# Side-chain substitutions in a minibinder against a PEP-CTERM protein

The target is a PEP-CTERM sorting domain-containing protein from Betaproteobacteria, possibly represented here by a single domain. Its binding site is a stretch of β-strands and adjoining loops that mixes hydrophobic and acidic side chains.

Target sequence: MRSLFRGAATTLAALLLPLSAANASIIDYTSTALGGNHWRFDYTVHNDTLGTPLDEFTVFFDENLFANLAGATGPSGWDVLLIQPDTGIPAAGYFDGLALTGGIAFGDTLGGFSVTFDYLGAGTPVAQLFSIVDPNSFLELDSGLTKSSSVPLPGTLPLMLAGMGAMAYWQRRRDGGAQ

Starting design, a 77-residue minibinder: DAVRDVTIAGVDVRIDLETGEIEADADPDDPNADRLVGLIFMFARQAYMRRNDPDATFTERVEVDDDGRLRLYLRPN

Backbone model:
């Protein structure tokens, strides 16, 4: 009879989330509205904290905010797996990415992770809990909250928003500065 | 009744939400076996903690049964 253990590290990771939240996030996301309550997240994963390759990560989807996960994709050499949120249990859903040929090396960044969903909350979909896992030892290596990225992409929309924001800021400073 | 039957990534899982105990049979020859075991335990821990005790800790055990399949056991401490 052989036994495999996954120890109490999971409990410790939950307790450590607030302590690691600062300005460092291993996973950034952008959100794209697809119409109605349909949205897409695109994730970018940064290995700035692990001294070893980042080989597996899991992003959690609160069942009260997310439904009908679909369209999961990952970059070449990665396998992605979805587990639906389930309000009947209840339990969060998962987007799990696993490197098949080589993980994200220390200092590297990798994008191309994508998932679609129905968003059940108000406004723009919110940041999510994630866990970084060593697939060989089954230990959680890190955890945290995803961070919305305003990464500039080629195109006119980001420039228009930045220009409009700068104009509004300068206008407020002229008016507010007299105050 | 607090018992739930759910299929997680092709594995049938039975969870008792009152006790936190699970039963699941995973195929050790599945190339995703270790990954699925990890995800099933995370799922079951989350479900128990949210219903009962968000600070719970667990004993997790995986055994190979007489049929050569992985059997998963979870128990709150």
């Amino acid at each position: 009879m052989r036994s495999l253990f996954r120890g109490a590290a999971t409990t410790l990771a939950a307790l450590l989330l607030p302590l690691s939240a600062a300005n460092a996030s291993i996973i950034d996301y952008t959100s794209t509205a697809l119409g109605g309550n349909h949205w897409r997240f695109d994730y970018t994963v940064h290995n700035d904290t692990l001294g070893t390759p980042l080989d597996e990560f899991t992003v959690f989807f609160d069942e009260n905010l997310f439904a009908n996960l679909a369209g999961a994709t990952g970059p070449s050499g990665w396998d992605v797996l979805l587990i639906q949120p389930d309000t009947g249990i209840p339990a969060a859903g998962y987007f799990d990415g696993l490197a098949l040929t080589g993980g994200i090396a220390f200092g590297d960044t990798l994008g191309g992770f994508s998932v679609t969903f129905d968003y059940l909350g108000a406004g723009t979909p919110v940041a999510q809990l994630f866990s970084i896992v060593d697939p060989n030892s089954f230990l959680e290596l890190d955890s945290g909250l995803t961070k919305s990225s305003s990464v500039p992409l080629p195109g006119t929309l980001p420039l228009m928003l930045a220009g409009m924001g700068a104009m509004a800021y300068w206008q407020r400073r002229r008016d507010g500065g007299a105050q | 009744d607090a018992v739930r039957d759910v299929t997680i990534a092709g594995v049938d899982v039975r969870i008792d939400l009152e006790t936190g105990e699970i039963e699941a049979d995973a195929d050790p020859d599945d190339p995703n076996a270790d990954r699925l075991v990890g995800l099933i335990f995370m799922f079951a821990r989350q479900a128990y903690m949210r219903r009962n005790d968000p600070d719970a800790t667990f004993t997790e055990r995986v055994e190979v049964d007489d049929d050569g399949r992985l059997r998963l056991y979870l128990r709150p401490n």

The target's strands present L81, I83 and Y94 alongside the acidic D79 and D96, while its loops supply E63, I89 and A91. The binder meets this surface mainly with its first helix and first strand. Substitutions are always in the binder, and each candidate is compared with its parent, the best design so far. All structures and binding effects are computed, and only experiment could confirm them.

## 1. Candidate A56Y/E63D

The predicted binding of A56Y/E63D parallels that of the parent, which is retained. Binder position 56 lies in a loop and binder position 63 in the fourth strand. Neither holds a steady contact with the target before or after substitution, which probably explains the indifference.

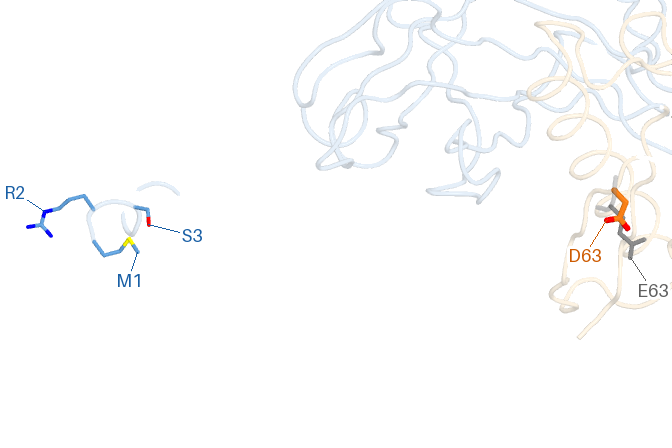
Binder E63D near target M1, R2 and S3, with the old side chain gray, the new one orange and target residues blue. Dashes in these pictures mark polar contacts in a single prediction; a bond that most other predictions lack is treated as absent in the text.

## 2. Candidate R50N

R50N probably leaves recognition of the target intact, and the starting design remains the parent. In the binder's first helix, R50 forms a salt bridge with target E63 that the shorter, neutral asparagine does not replace. The pose shifts and binder Q46 leaves target A91 and A92. The contacts do not explain why these losses are tolerated.

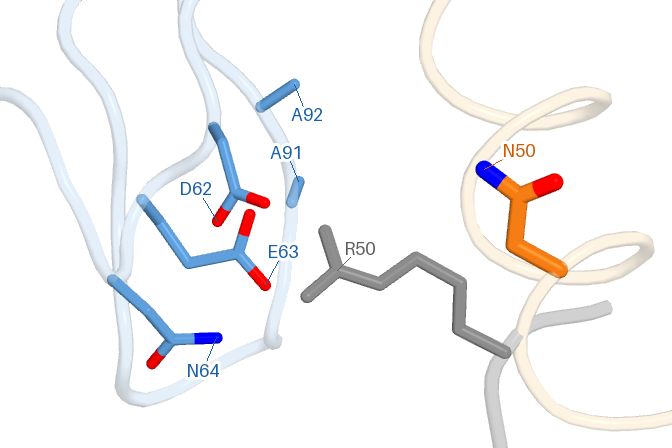
R50N with target D62, E63, N64, A91 and A92.

## 3. Candidate L17F

In silico, the affinity of L17F is on par with the parent's, so it is not adopted. Leucine and phenylalanine at this loop position both rest against target I89, suggesting that either hydrophobic side chain serves.

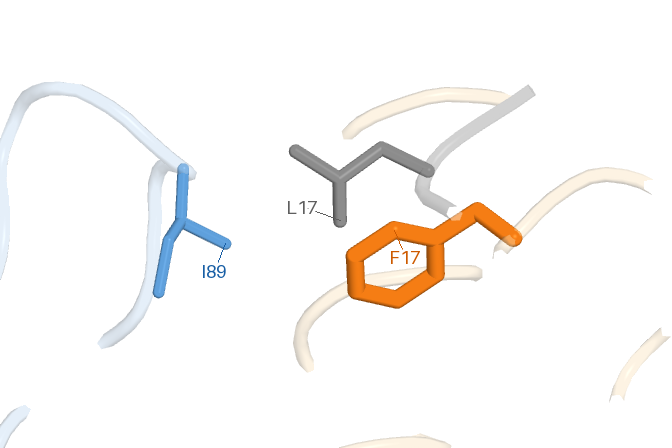
L17F beside target I89, with the old binder superimposed on the new pose.

## 4. Candidate L17F/L39F

L17F/L39F weakens the modelled interaction and is discarded. The helical L39 sits against target I83, Y94 and D96. Phenylalanine also reaches target L81, but the pose shifts, F17 only grazes target I89, and binder M42, F43 and Q46 all lose contacts. Since L17F alone is neutral, the likelier cause is a ring too bulky for position 39.

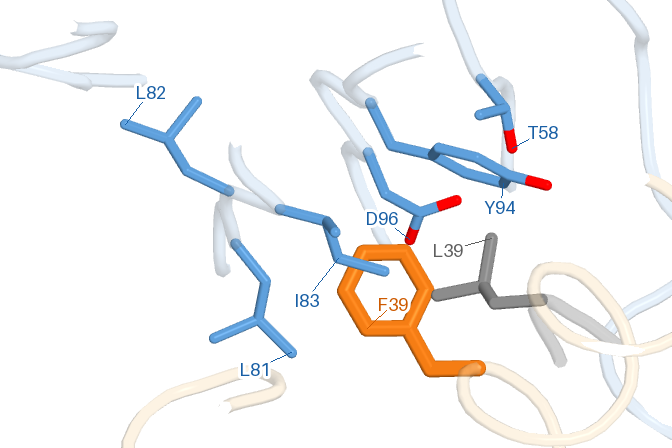
L39F among target T58, L81, L82, I83, Y94 and D96.

## 5. Candidate L39Y

L39Y is predicted to bind far less tightly than the parent and is rejected. The model finds no reliable placement for this candidate, so its contacts cannot be read. As with phenylalanine, an aromatic ring plausibly crowds the space that leucine occupies against target I83, Y94 and D96.

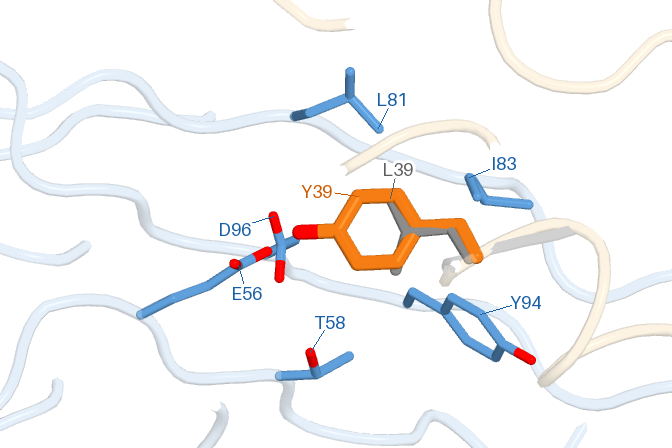
L39Y superimposed on the earlier design's pose, with target E56, T58, L81, I83, Y94 and D96.

## 6. Candidate F43H

F43H lowers predicted binding and is not kept. From the helix, F43 nestles among target I83, I89, A91 and Y94, with a backbone hydrogen bond to Y94. Histidine retains only the packing against I89 and Y94. The smaller, more polar ring appears to fill this hydrophobic patch poorly.

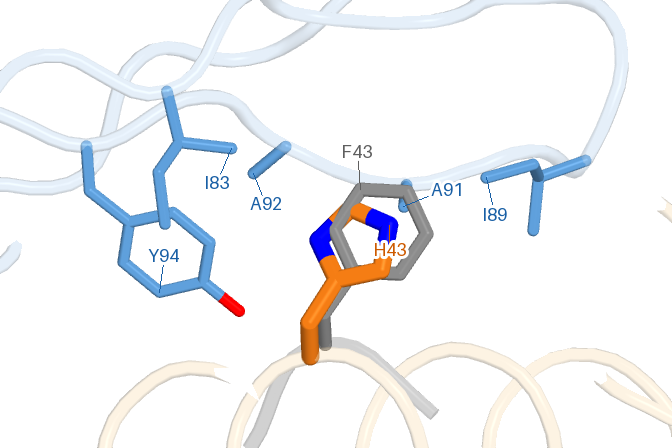
F43H with target I83, I89, A91, A92 and Y94.

## 7. Candidate R4L

In predicted binding, R4L falls far short of the parent, which stands. R4, in the binder's first strand, hydrogen-bonds to the backbone of target G88, something a leucine side chain cannot do. The lost bond may matter, although no trustworthy complex emerges to show what happens instead.

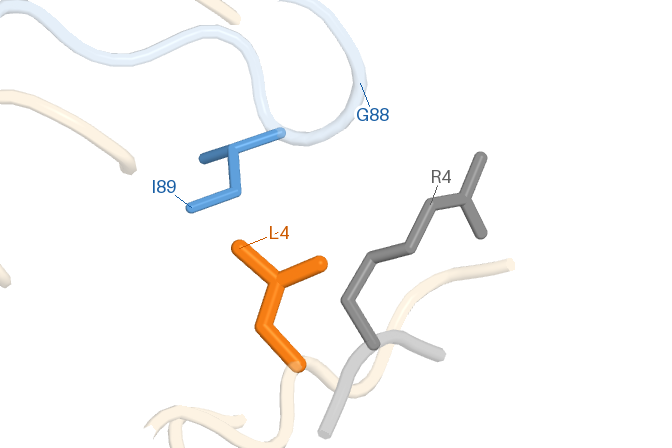
R4L near target G88 and I89.

## 8. Candidate N32R

Per the model, N32R greatly enhances recognition of the target, and it becomes the parent. Asparagine in this loop only brushes target D79, and arginine makes similarly light contact with D79 and L81. The pose shifts, and binder Q46 stops packing against target A91 and A92. Positive charge near the acidic patch may help, but the contacts alone do not account for so large a gain.

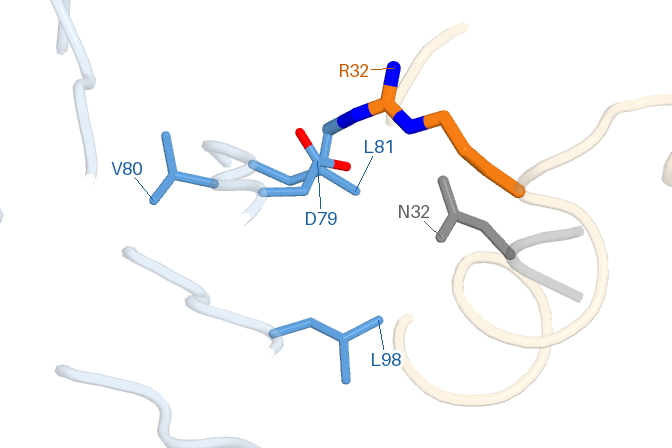
N32R with target D79, V80, L81 and L98.

## 9. Candidate F43Q

The computed affinity of F43Q declines relative to the N32R parent, and the substitution is dropped. Glutamine hydrogen-bonds to the backbone of target Q84 and A92 and stays against A91 and Y94, but it no longer reaches I83 or I89. The polar bonds apparently fail to repay the lost hydrophobic packing.

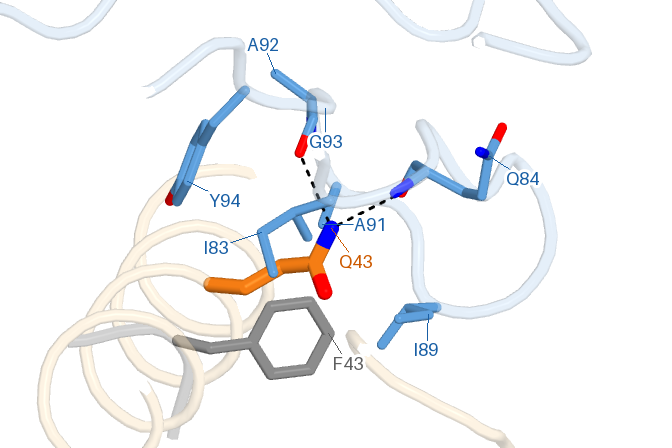
F43Q with target I83, Q84, I89, A91, A92, G93 and Y94.

## 10. Candidate R4P/V6I

R4P/V6I weakens the predicted interaction and is set aside. Proline keeps R4's packing against target I89 but loses its hydrogen bonds to the backbone of G88 and I89. Further along the strand, isoleucine only skims I89, where valine sits against it. The two effects cannot be separated, although the result agrees with R4L in suggesting a need for arginine.

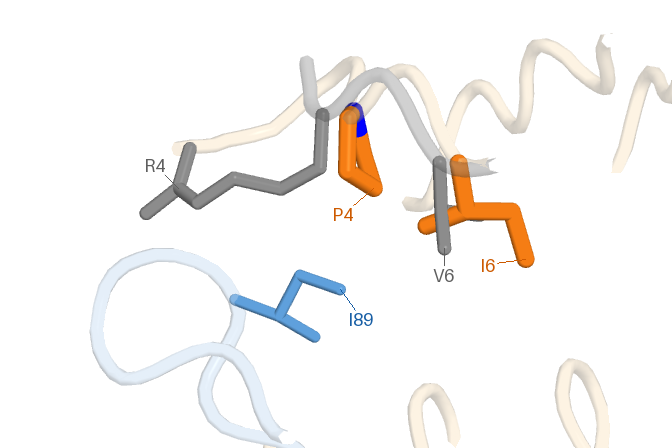
R4P/V6I beside target I89, with the old binder superimposed on the new pose.

## 11. Candidate Q46E

Q46E is expected to bind more tightly than the parent and is carried forward with N32R. Both glutamine and glutamate at this helical position have only marginal contact with target Y94. Elsewhere, binder L39 gains packing against target F138, and binder F43 loses its backbone hydrogen bond to Y94. These changes offer no clear explanation for the improvement.

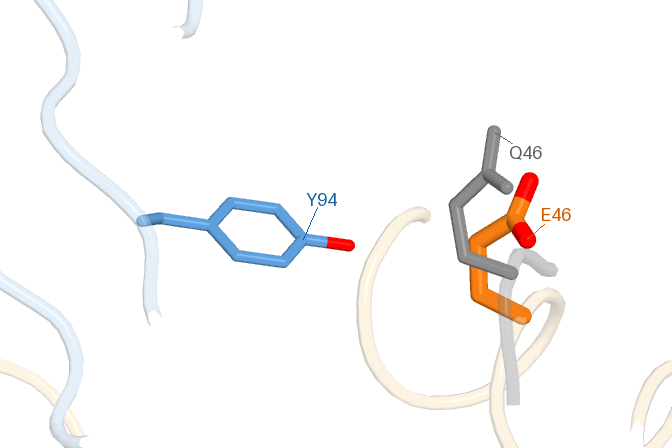
Q46E beside target Y94.

## 12. Candidate F43Q

On the N32R/Q46E parent, F43Q shows a large decrease in predicted binding and is rejected. Glutamine again trades packing against target I83 and I89 for bonds to the backbone of Q84 and A92. Here the pose also shifts, and binder R4 loses its hold on target I89. Packing gained by binder I15, L36 and L39 does not seem to compensate for the missing ring.

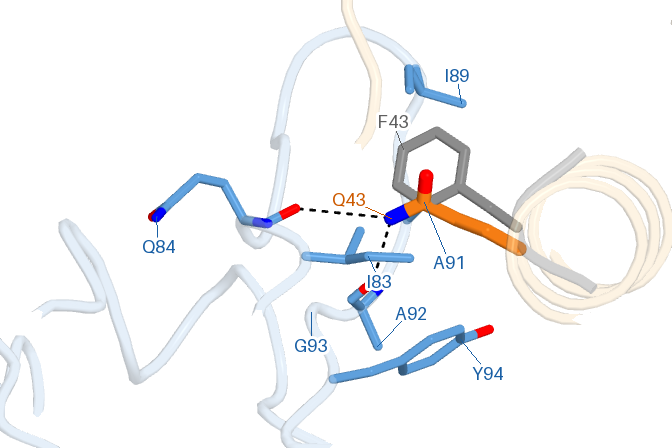
F43Q with target I83, Q84, I89, A91, A92, G93 and Y94, the old binder superimposed on the new pose.

## 13. Candidate R50N

In this background, R50N is predicted to bind far worse than the parent and is not retained. R50 now lies against target P90 as well as pairing with target E63, and asparagine does neither. Binder R4 also loses its bond to the backbone of target I89. The same substitution is neutral in candidate 2, so the value of R50 seems to depend on the pose and surrounding sequence.

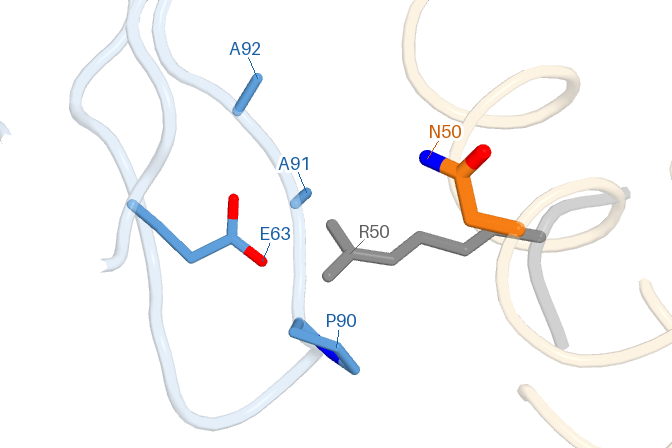
R50N with target E63, P90, A91 and A92.

## 14. Candidate A9V/G38A

A9V/G38A probably enhances recognition of the target, and both substitutions pass into the new parent. In a binder loop, A9 scarcely reaches target L81, whereas valine packs against L81 and I83. In the helix, alanine turns glycine's glancing contact with target F138 into packing. Binder R4 also gains a salt bridge with target D86. Both substitutions plausibly fill small hydrophobic gaps, but neither is tested alone.

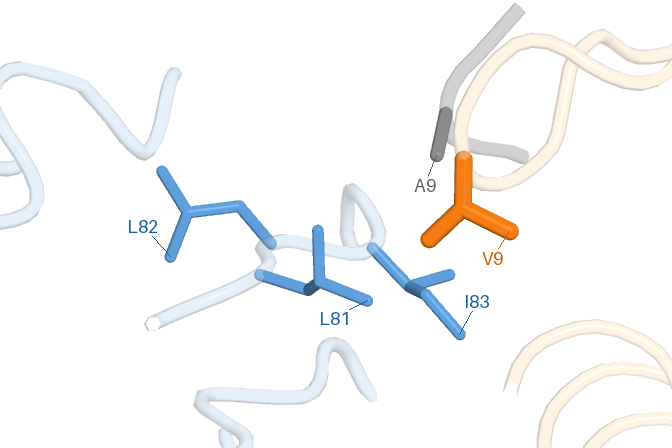
A9V with target L81, L82 and I83.

## 15. Candidate V9R

In silico, the affinity of V9R drops sharply, and valine stays. Arginine forms a salt bridge with target D79, bonds to the backbone of V80 and still touches L81, but it abandons I83. Binder R35, M42 and F43 also lose contacts. A compact hydrophobic residue appears to suit this position better than a long, charged one, even with an acidic partner in reach.

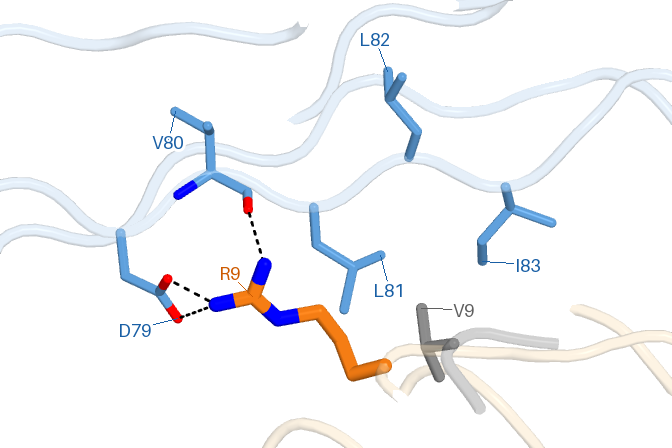
V9R with target D79, V80, L81, L82 and I83.

## 16. Candidate I15F/A38G

I15F/A38G leaves the modelled interaction about as strong as before, so the parent is unchanged. In the second strand, phenylalanine meets target I89 just as isoleucine does. Glycine largely gives up target F138, which binder L39 contacts instead. A38 may therefore be dispensable, although I15F could be masking a loss.

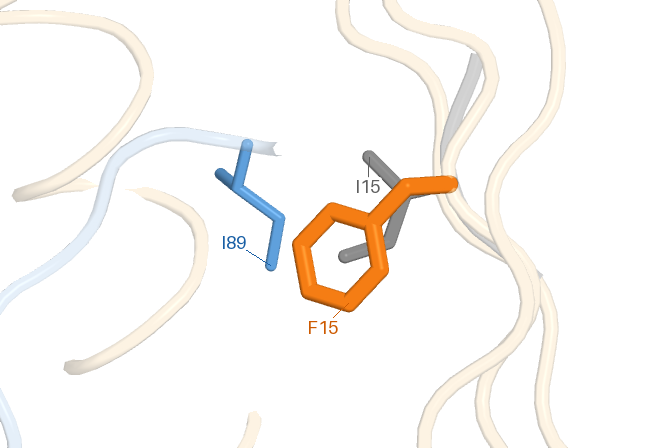
I15F beside target I89.

## 17. Candidate R35H

R35H is predicted to bind about as tightly as the parent and is not adopted. From the helix, R35 forms salt bridges with target E56, D79 and D96 and lies across L81 and L98. Histidine loses the bridges but hydrogen-bonds to D79 and D96 and preserves the packing. Binder R32 meanwhile pairs with target D79, which may offset the lost charge.

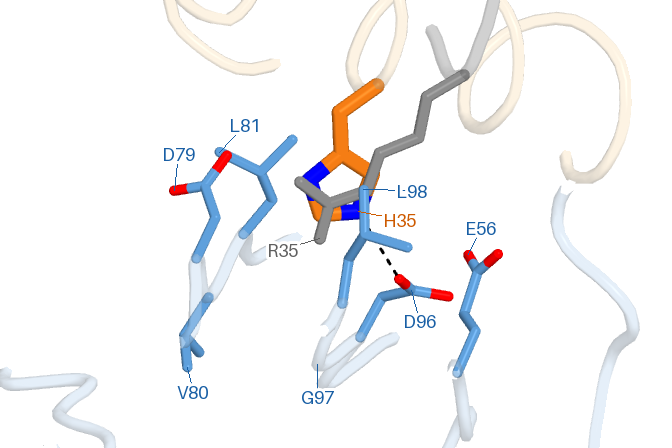
R35H with target E56, D79, V80, L81, D96, G97 and L98.

## The best design and what the target favors

The best design is candidate 14, which carries A9V/N32R/G38A/Q46E. It is predicted to bind far better than the starting design, and its interface is modelled with confidence.

Final sequence: DAVRDVTIVGVDVRIDLETGEIEADADPDDPRADRLVALIFMFAREAYMRRNDPDATFTERVEVDDDGRLRLYLRPN

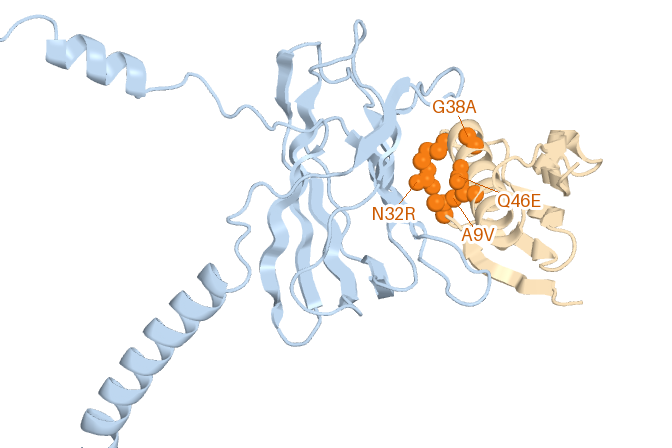
The final complex, with the target pale blue, the binder pale orange and side chains that differ from the start as orange spheres.

The predictions favor a hydrophobic center with closely fitted side chains. Binder position 43 does best with phenylalanine against target I83, I89, A91 and Y94, flanked by binder M42 and by leucine at 39. Valine suits binder position 9 over target L81 and I83, while positions 15 and 17 appear to accept either aliphatic or aromatic residues against target I89.

Around this center, the predictions favor binder arginines: R4 at the target loop bearing D86 and G88, R32 near target D79, and, in the improved design, R50 opposite target E63. Binder position 35 engages target D79 and D96 with either arginine or histidine when R32 is present. Glutamate is preferred at binder position 46, for reasons that remain unclear.

The substitutions to avoid are aromatic rings at binder position 39, polar residues at 43, arginine at 9, and the removal of R4 or R50. At positions 9 and 43, new polar bonds are not predicted to make up for lost hydrophobic packing.